Scientist: The target is an HTH merR-type domain-containing protein from Actinomycetota: MSQQPNSEHYRMAVYVISVAAELSGMHPQTLRNYERVGLLRPARTQGGSRRYSEADIALLHRIAQLVESGMNLEGIRHVLTLETEVGQLRSEVQALREHLAQQRASRGELVPTRQVLSVFTRRSGFFGEQ

The starting antibody Fv, with heavy (H:) and light (L:) chains each numbered sequentially, is: VH: QVQLQESGPGLVKPSETLSLTCTVSGFSISDYSVHWVRQAPGKGLEWLGVILPEGVILYNTPFTSRLTISVDTSKNQFSLKLSSVTAADTAVYYCARSKYIPFDHWGQGTLVTVSS VL: EIVLTQSPDFQSVTPKEKVTITCRASQSYYINLHWYQQKPDQSPKLLIKHNSQLVSGIPSRFSGSGSGTDFTLTINSLEAEDAATYYCQQNYASRRTFGQGTKLEIK

Folding the sequences together gives this model.
Amino acid sequence: MSQQPNSEHYRMAVYVISVAAELSGMHPQTLRNYERVGLLRPARTQGGSRRYSEADIALLHRIAQLVESGMNLEGIRHVLTLETEVGQLRSEVQALREHLAQQRASRGELVPTRQVLSVFTRRSGFFGEQ
Amino acid sequence: QVQLQESGPGLVKPSETLSLTCTVSGFSISDYSVHWVRQAPGKGLEWLGVILPEGVILYNTPFTSRLTISVDTSKNQFSLKLSSVTAADTAVYYCARSKYIPFDHWGQGTLVTVSS
Amino acid sequence: EIVLTQSPDFQSVTPKEKVTITCRASQSYYINLHWYQQKPDQSPKLLIKHNSQLVSGIPSRFSGSGSGTDFTLTINSLEAEDAATYYCQQNYASRRTFGQGTKLEIK
């Protein structure tokens, strides 16, 4: 009986390094190098063997694109972090817009979408923003 | 020097199982992946599945219930079985290899017709 | 999941013209795209790998470009032997899919 695909299968670490190398189009040593410098953290078995998920392979494709654009590894790390934050913020904006649209449908009025300032301020950690 | 060649029956009856073999030479079967791709007459290419290094098999989603891919390393052969065939499965079937690059070598293809 | 849509489906072309074929992906997640040429009654032949890398032995009149969801194959000065059907193909995670094809014929 086959199991339905879901986000858990996408993140299940099932592939050995040779398979991940083939699926990503990279030499296995490149995958090890990316792990060593902290760009990729594959799961490990009890015996210490690496296992890669579909999500890991997608990340490897992204890293390769950034390397090809001339970005050094530290820059790549910052871009990947920012992309994660942007994804989270976009999901929050989408959910809020749907909530406001449902409020408008319930009350028959136009609800301004720009009144949710708290979404934009929660990330600041810079004191004194000079 | 790299060769892949498909073989099997050219005619299969509806509801039966289509069986094909891809015989390879000129490369180490343990170092490369072998894919199956088909093309219905006058139509485009359709990826069916792959056998990867270490024997890992992946299928294109529509075929997961009907398709079986396997390898016999002692004969340098890759096999495809597609069960419960219909006229929609009439196609030229190709095997193709890959390693870190997309399909760089293809077989000549074999036509399989599903007809009652 | 990921659908590749090529444009045009068919084009009648004159030798020495510049020909542009597009491939659009249904999702913007980092797609690794490849191009194949298939002449009548022949197996596909790899032309361009990884969006823009010309395969060894392929004439330099072929080039690939694009990123994100929009990719282009260009034939800079068409020759009669280039009459064929062209397919884009994506590698994303474990998935492999082809575009529907673009047929070029010589007038």
């Amino acid at each position: 009986m086959s199991q339905q695909p879901n986000s858990e299968h996408y993140r299940m670490a099932v592939y050995v390094i040779s398979v991940a190398a083939e699926l990503s189009g990279m030499h296995p040593q490149t995958l090890r190098n990316y792990e060593r410098v902290g760009l990729l953290r594959p799961a490990r078995t009890q015996g210490g063997s690496r296992r890669y998920s579909e999500a890991d392979i997608a990340l490897l494709h992204r890293i390769a694109q950034l390397v090809e654009s001339g970005m050094n590894l530290e820059g790549i790390r910052h871009v990947l972090t920012l992309e994660t934050e942007v994804g989270q913020l976009r999901s929050e904006v989408q959910a809020l817009r749907e909530h406001l649209a449902q409020q408008r449908a319930s009350r028959g009025e136009l609800v301004p979408t720009r009144q949710v300032l708290s979404v934009f301020t929660r990330r600041s950690g810079f004191f004194g923003e000079q | 020097q790299v060769q892949l060649q498909e073989s099997g029956p050219g005619l299969v009856k509806p509801s039966e199982t289509l069986s094909l073999t891809c015989t390879v030479s000129g490369f180490s079967i343990s170092d490369y992946s072998v894919h199956w791709v088909r093309q219905a007459p006058g139509k485009g290419l359709e990826w069916l599945g792959v056998i990867l290094p270490e024997g890992v098999i992946l299928y294109n989603t529509p075929f997961t219930s009907r398709l079986t891919i396997s390898v016999d390393t002692s004969k340098n052969q890759f096999s495809l079985k597609l069960s419960s065939v219909t006229a929609a499965d009439t196609a030229v079937y190709y095997c193709a290899r890959s390693k870190y690059i997309p399909f760089d070598h293809w077989g000549q293809g074999t036509l399989v017709t599903v007809s009652s | 999941e990921i659908v590749l849509t090529q444009s045009p489906d068919f084009q009648s072309v004159t030798p020495k013209e510049k020909v542009t074929i597009t491939c659009r992906a249904s999702q913007s997640y980092y797609i690794n795209l490849h191009w194949y040429q298939q002449k009548p009654d022949q197996s596909p032949k790899l032309l361009i790998k990884h969006n823009s890398q010309l395969v060894s032995g392929i004439p330099s009149r072929f080039s690939g470009s694009g990123s994100g969801t929009d990719f282009t194959l260009t034939i800079n000065s068409l020759e009669a032997e280039d009459a064929a059907t062209y397919y884009c193909q994506q590698n994303y995670a474990s998935r492999r899919t082809f575009g529907q094809g673009t047929k070029l014929e010589i007038k």

Colleague: Every structure here, and every gain, loss or tie, is computed rather than measured.

Scientist: Where does L:Tyr92Phe fall: stronger binder, weaker binder, or no change?

Colleague: A stronger binder is predicted. In CDR-L3, tyrosine rests against the target's Ala58, while phenylalanine also meets His61. Dropping the hydroxyl may let the ring settle better against this helix. This becomes the baseline.

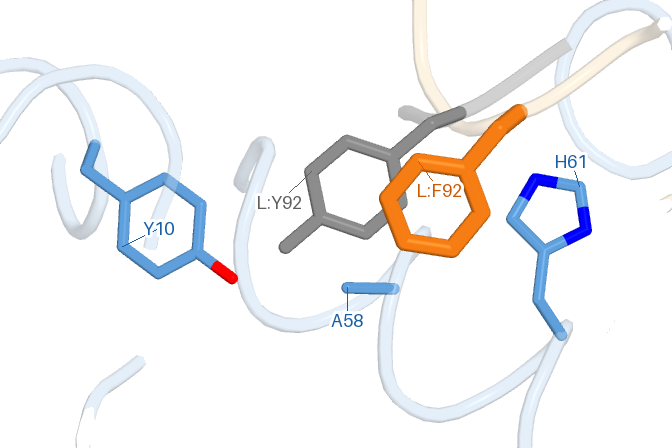
L:Tyr92Phe, with the old side chain gray, the new one orange, and target Tyr10, Ala58 and His61 blue. Each close-up shows one of several predicted models, with close polar atoms joined by dashes; only those that persist from model to model count as bonds in the text.

Scientist: Is H:Val34Leu expected to increase affinity for the target?

Colleague: No; a decrease is expected. Neither side chain keeps contact with the target from this CDR-H1 position, so the contacts don't explain the loss. Valine stays.

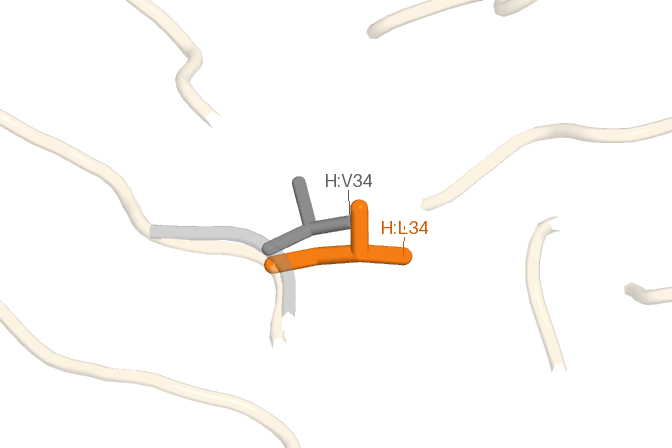
H:Val34Leu, with the old binder laid onto the new pose and no target residue close enough to draw.

Scientist: What is the expected affinity change for H:Leu58Met/H:Lys99Arg?

Colleague: A large decrease. In the baseline, H:Leu58 in CDR-H2 grazes the target's Tyr15 and Leu23, and H:Lys99 in CDR-H3 grazes its Glu22. Both swaps look conservative, yet the mutant cannot be placed reliably on the target. Neither can be blamed separately, and both are dropped.

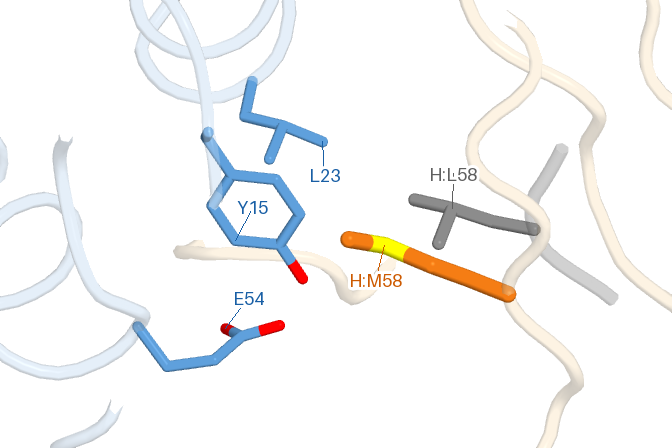
H:Leu58Met with target Tyr15, Leu23 and Glu54.

Scientist: Does the L:Asn32Ile mutant still hold onto the target as well as before?

Colleague: Yes, and even better, by prediction. In CDR-L1, asparagine brushes the target's Ser24 and His61, whereas isoleucine brushes Ala64. Elsewhere, L:Ser52 gains a hydrogen bond to target Glu68, and H:Glu54 loses its packing against target Val16. A nonpolar side chain may suit this helix face better, though the direct contact is light. The mutation joins the baseline.

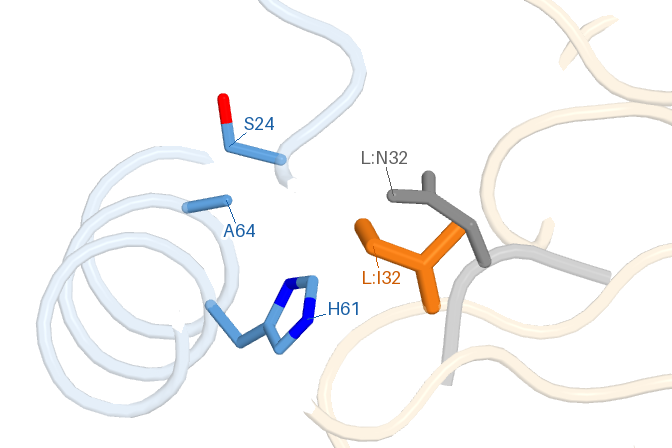
L:Asn32Ile with target Ser24, His61 and Ala64.

Scientist: How would you sort H:Leu58Phe/L:Ser94Asn: stronger, weaker, or unchanged?

Colleague: Predicted to be far weaker. Beforehand, H:Leu58 and CDR-L3's L:Ser94 both lie against the target's Leu23, and the serine hydrogen-bonds to its Glu54. The mutant has no dependable bound arrangement. Larger side chains may crowd this patch, but their effects can't be separated. The baseline stands.

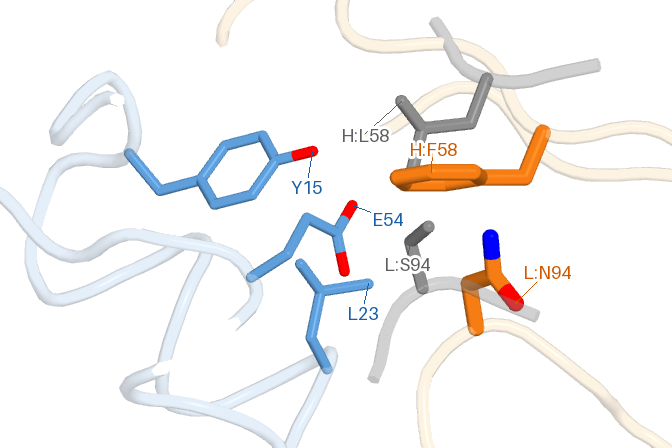
H:Leu58Phe/L:Ser94Asn with target Tyr15, Leu23 and Glu54.

Scientist: Should we expect L:Tyr29Gly to raise affinity?

Colleague: No; a decrease is expected. This CDR-L1 tyrosine skims the target's Met1, Ser2 and Gln3, while glycine just reaches Gln65. Such faint contacts explain little, and we keep tyrosine.

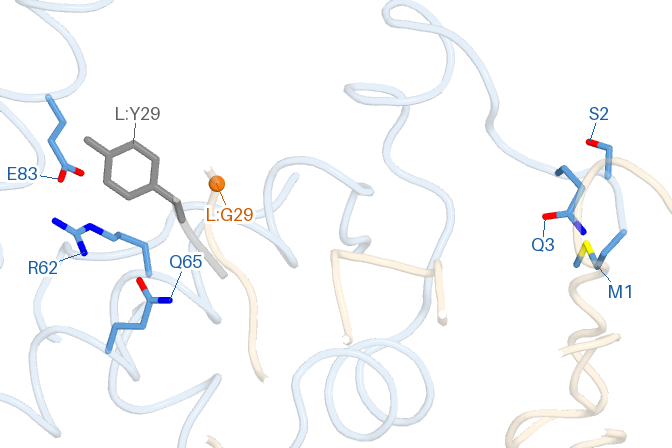
L:Tyr29Gly with target Met1, Ser2, Gln3, Arg62, Gln65 and Glu83.

Scientist: What affinity change is expected from H:Ile101Thr/L:Ala93Val?

Colleague: An increase. In CDR-H3, isoleucine has no lasting target contact, but threonine makes a backbone hydrogen bond with the target's Glu22. In CDR-L3, valine keeps alanine's packing against target Glu54 and Ile57 and its backbone bond with His61, and its extra bulk reaches Ala58.

L:His50 and L:Phe92 also gain packing against target Gly25 and His61, respectively, while H:Leu58 and L:Ser94 lose theirs against target Leu23, as does H:Tyr100 against target Glu22. Either mutation could account for the gain, and both enter the baseline.

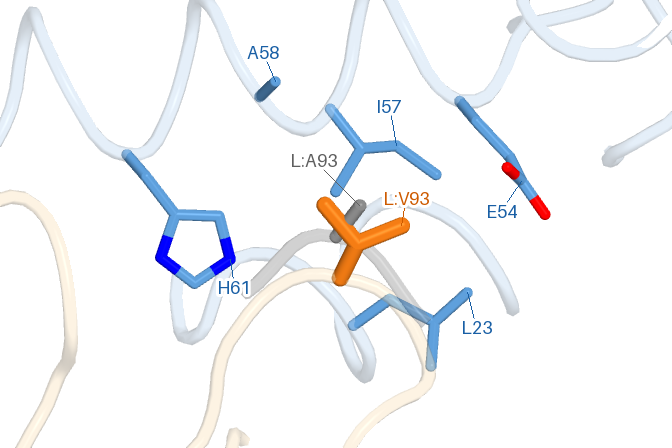
L:Ala93Val with target Leu23, Glu54, Ile57, Ala58 and His61.

Scientist: Does L:Phe92Leu hold on as well as that baseline?

Colleague: No, it is predicted to hold on far less well. Phenylalanine lies against the target's Ala58 and His61, and with leucine no convincing complex emerges. Being hydrophobic is apparently not enough here; the broad, flat ring seems to matter. Phenylalanine stays.

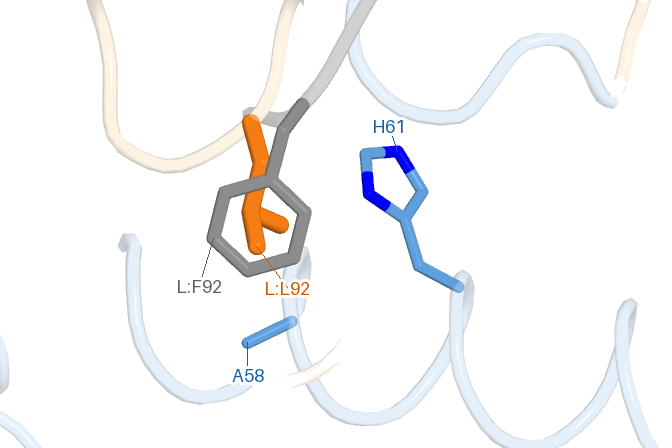
L:Phe92Leu with target Ala58 and His61.

Scientist: Is L:Phe92Tyr/L:Val93Gly a stronger binder, a weaker one, or no different?

Colleague: A weaker one, as modelled. Tyrosine keeps the target's His61 but loses Ala58. Glycine retains the backbone bond with target His61 but has no side chain to cover Glu54, Ile57 and Ala58. L:Tyr30 trades target Arg62 for Ala64 and Glu68, and L:Asn51 loses its hydrogen bond to that glutamate. Thinner packing along the helix is a plausible cause, and neither mutation is kept.

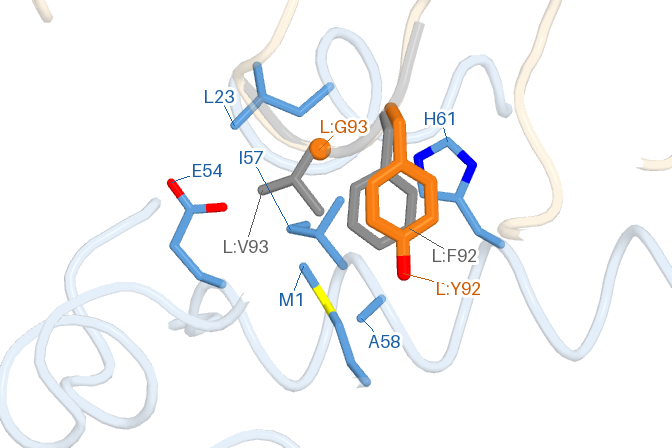
L:Phe92Tyr/L:Val93Gly with target residues including Glu54, Ile57, Ala58 and His61.

Scientist: Is H:Leu58Arg/L:Phe92Glu expected to improve affinity?

Colleague: No; a large decrease is expected. Leucine sits lightly by the target's Tyr15 and Leu23, and phenylalanine covers its Ala58 and His61. The mutant's placement is too uncertain to read contacts from. Charges are probably costly where nonpolar groups sat, though each mutation's share is unknown. The baseline is unchanged.

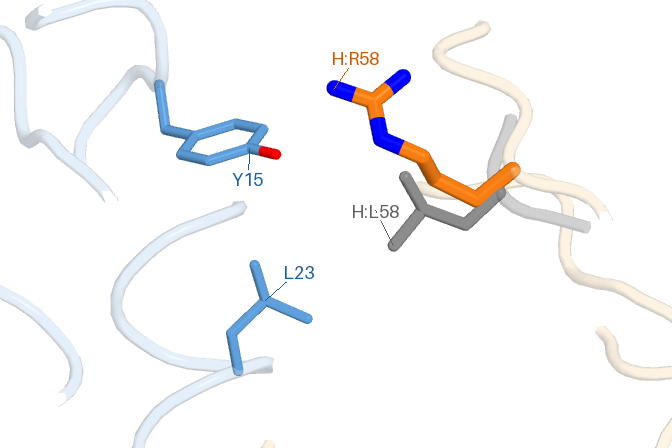
H:Leu58Arg, with the mutant laid onto the earlier design's pose, beside target Tyr15 and Leu23.

Scientist: How is affinity expected to change with H:Lys99Asn/L:Gln27His?

Colleague: A steep fall is predicted. H:99 exchanges a glancing contact with the target's Glu22 for one with His27, while L:27 in CDR-L1 has no stable contact either way. The binder shifts: H:Leu52 and H:Glu54 meet target Ser18, and H:Leu52 leaves target Leu23. Target Glu22 gains packing from H:Tyr100 but loses that from H:Ser33, along with its hydrogen bond to H:Ser98. The lysine may help position CDR-H3, but this pair doesn't isolate it. Both mutations are dropped.

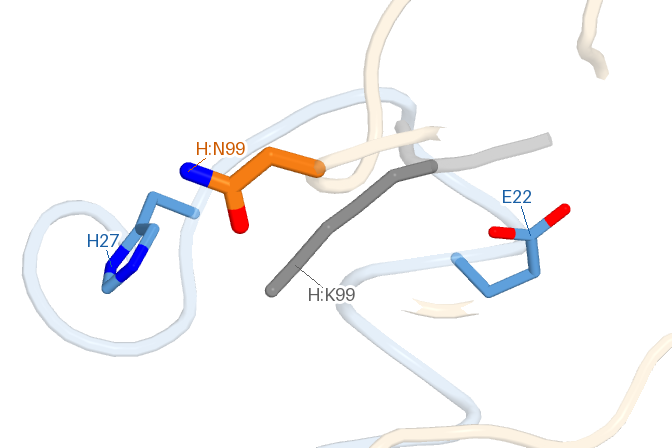
H:Lys99Asn with target Glu22 and His27.

Scientist: Does L:Tyr29Gly/L:Phe92Tyr grip the target as well as the baseline?

Colleague: Yes, about as well, by prediction. L:29 has no settled contact before or after. Tyrosine at L:92 again keeps the target's His61 and loses Ala58. L:Tyr30 leaves target Arg62 for Ala64 and a hydrogen bond to Glu68, and H:Val56 picks up target Tyr15, perhaps compensating. This tie hints that L:Val93Gly drives the loss in its earlier pairing. We keep the baseline.

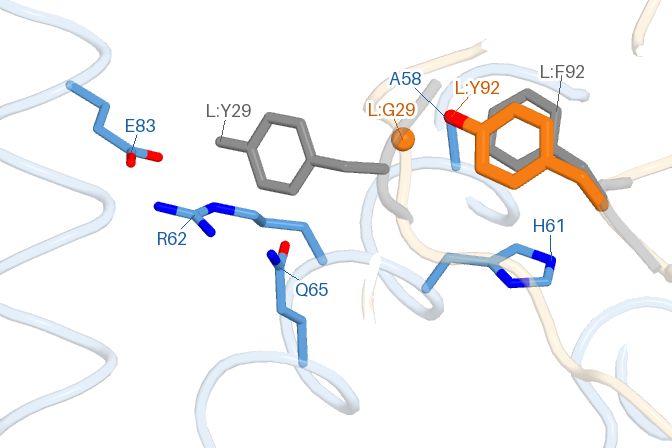
L:Tyr29Gly/L:Phe92Tyr with target Ala58, His61, Arg62, Gln65 and Glu83.

Scientist: Which bin fits L:Asn51Arg/L:Asn91Thr: stronger, weaker, or no change?

Colleague: Essentially no predicted change. In CDR-L2, L:Asn51 packs against and hydrogen-bonds to the target's Glu68; arginine forms a salt bridge instead. In CDR-L3, L:91 still skims target His61 and now Leu23 too. H:Val56 gains target Tyr15, while L:His50 loses target Gly25. One polar pairing may simply substitute for another, and neither mutation is adopted.

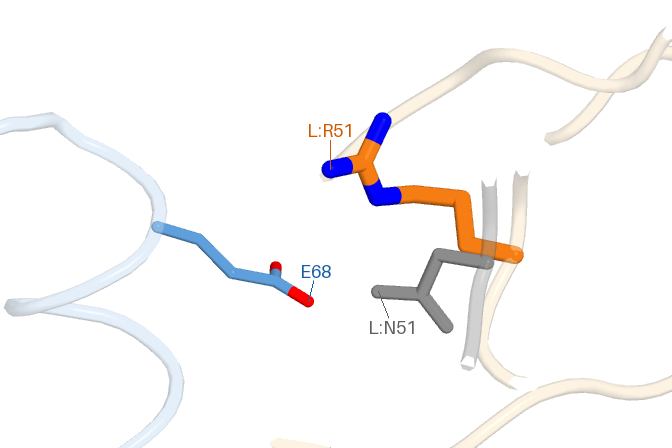
L:Asn51Arg with target Glu68.

Scientist: Is an affinity increase expected for H:Ser33Arg?

Colleague: No; a large decrease is expected. This small CDR-H1 serine nestles against the target's Glu22, and the arginine mutant finds no credible docked position. Despite the complementary charge, there is probably too little room for so long a side chain. Serine stays.

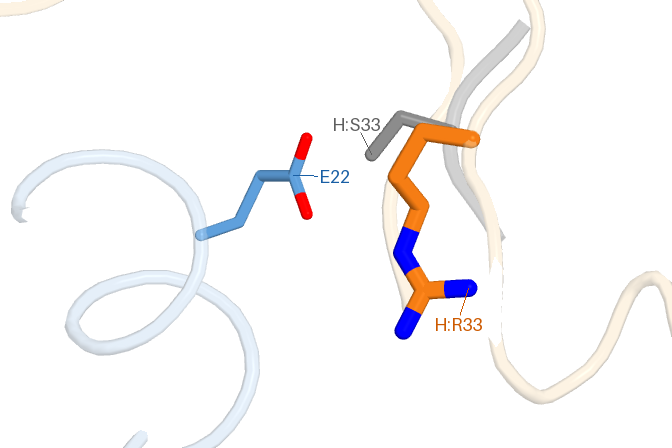
H:Ser33Arg with target Glu22.

Scientist: What is the expected affinity change for L:Arg95Leu?

Colleague: None to speak of. Neither residue steadily engages the target from this CDR-L3 position, which may be why losing the charge matters little. The baseline keeps arginine.

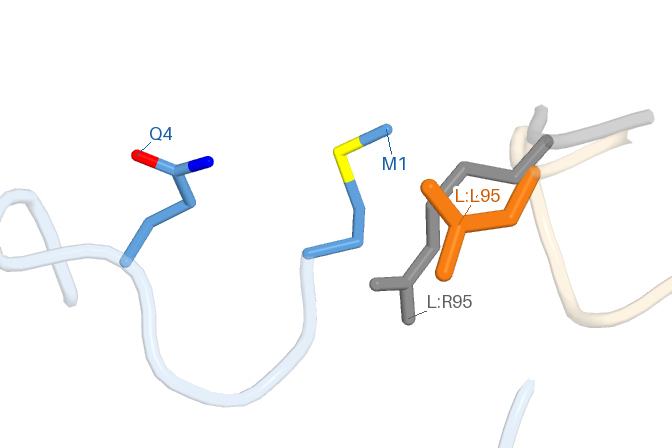
L:Arg95Leu with target Met1 and Gln4.

Scientist: With L:Tyr29Gly alone on the current baseline, does the binder hold on as well as before?

Colleague: Yes, about as well, the prediction says. Neither residue maintains a target contact. The same mutation costs predicted affinity on the earlier baseline, where tyrosine skims the target's N-terminus, so its effect seems to depend on the surrounding design. Tyrosine remains.

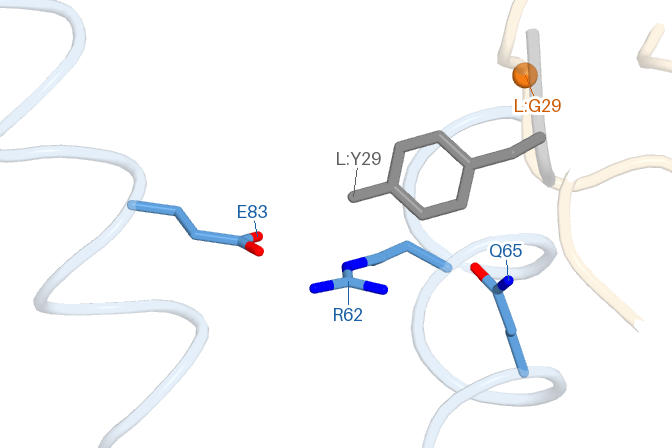
L:Tyr29Gly with target Arg62, Gln65 and Glu83.

Scientist: Which design comes out best overall?

Colleague: The one carrying H:Ile101Thr/L:Asn32Ile/L:Tyr92Phe/L:Ala93Val. It is predicted to bind far better than the start, with a confidently modelled interface. Its sequence is: VH: QVQLQESGPGLVKPSETLSLTCTVSGFSISDYSVHWVRQAPGKGLEWLGVILPEGVILYNTPFTSRLTISVDTSKNQFSLKLSSVTAADTAVYYCARSKYTPFDHWGQGTLVTVSS VL: EIVLTQSPDFQSVTPKEKVTITCRASQSYYIILHWYQQKPDQSPKLLIKHNSQLVSGIPSRFSGSGSGTDFTLTINSLEAEDAATYYCQQNFVSRRTFGQGTKLEIK

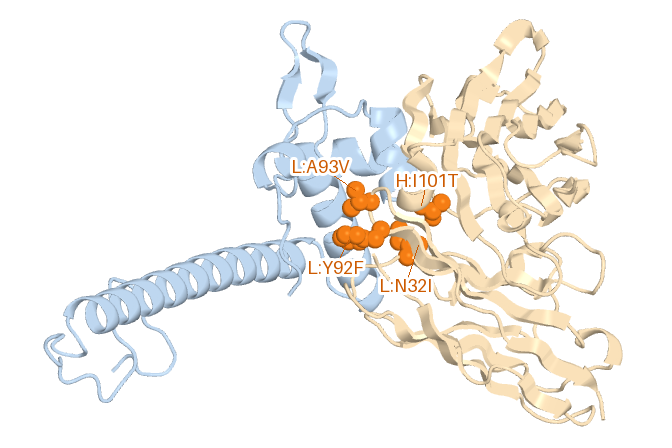
The whole final complex, with the target pale blue, the binder pale orange, and side chains that differ from the start as orange spheres.

Scientist: So what does this target want from a binder?

Colleague: The predictions favor a heavy chain that surrounds the target's Glu22 with small polar residues: H:Ser33 packs against it, H:Ser98 hydrogen-bonds to it, and H:Thr101 adds a backbone bond. Alongside, H:Tyr100 spreads over target Ala21 and Gly25 through Pro28, while nonpolar H:Leu52 and H:Val56 cover target Val19.

In the light chain, they favor nonpolar packing along the target helix bearing Ile57, Ala58 and His61. That means isoleucine at L:32, which lies against target His61 in the final complex, and an aromatic ring at L:92, where phenylalanine beats tyrosine in one setting and tyrosine is tolerated in another. Valine looks useful at L:93, though it is never isolated. Farther along, L:Tyr30 covers target His61, Arg62 and Gln65, and a polar side chain at L:51 partners target Glu68.

The predictions disfavor arginine at H:33, leucine at H:34 and losing the ring at L:92. They also suggest caution at H:Leu58 and H:Lys99: both have only faint contact in the final design, yet every mutant altering either fares far worse, albeit always with a second mutation present.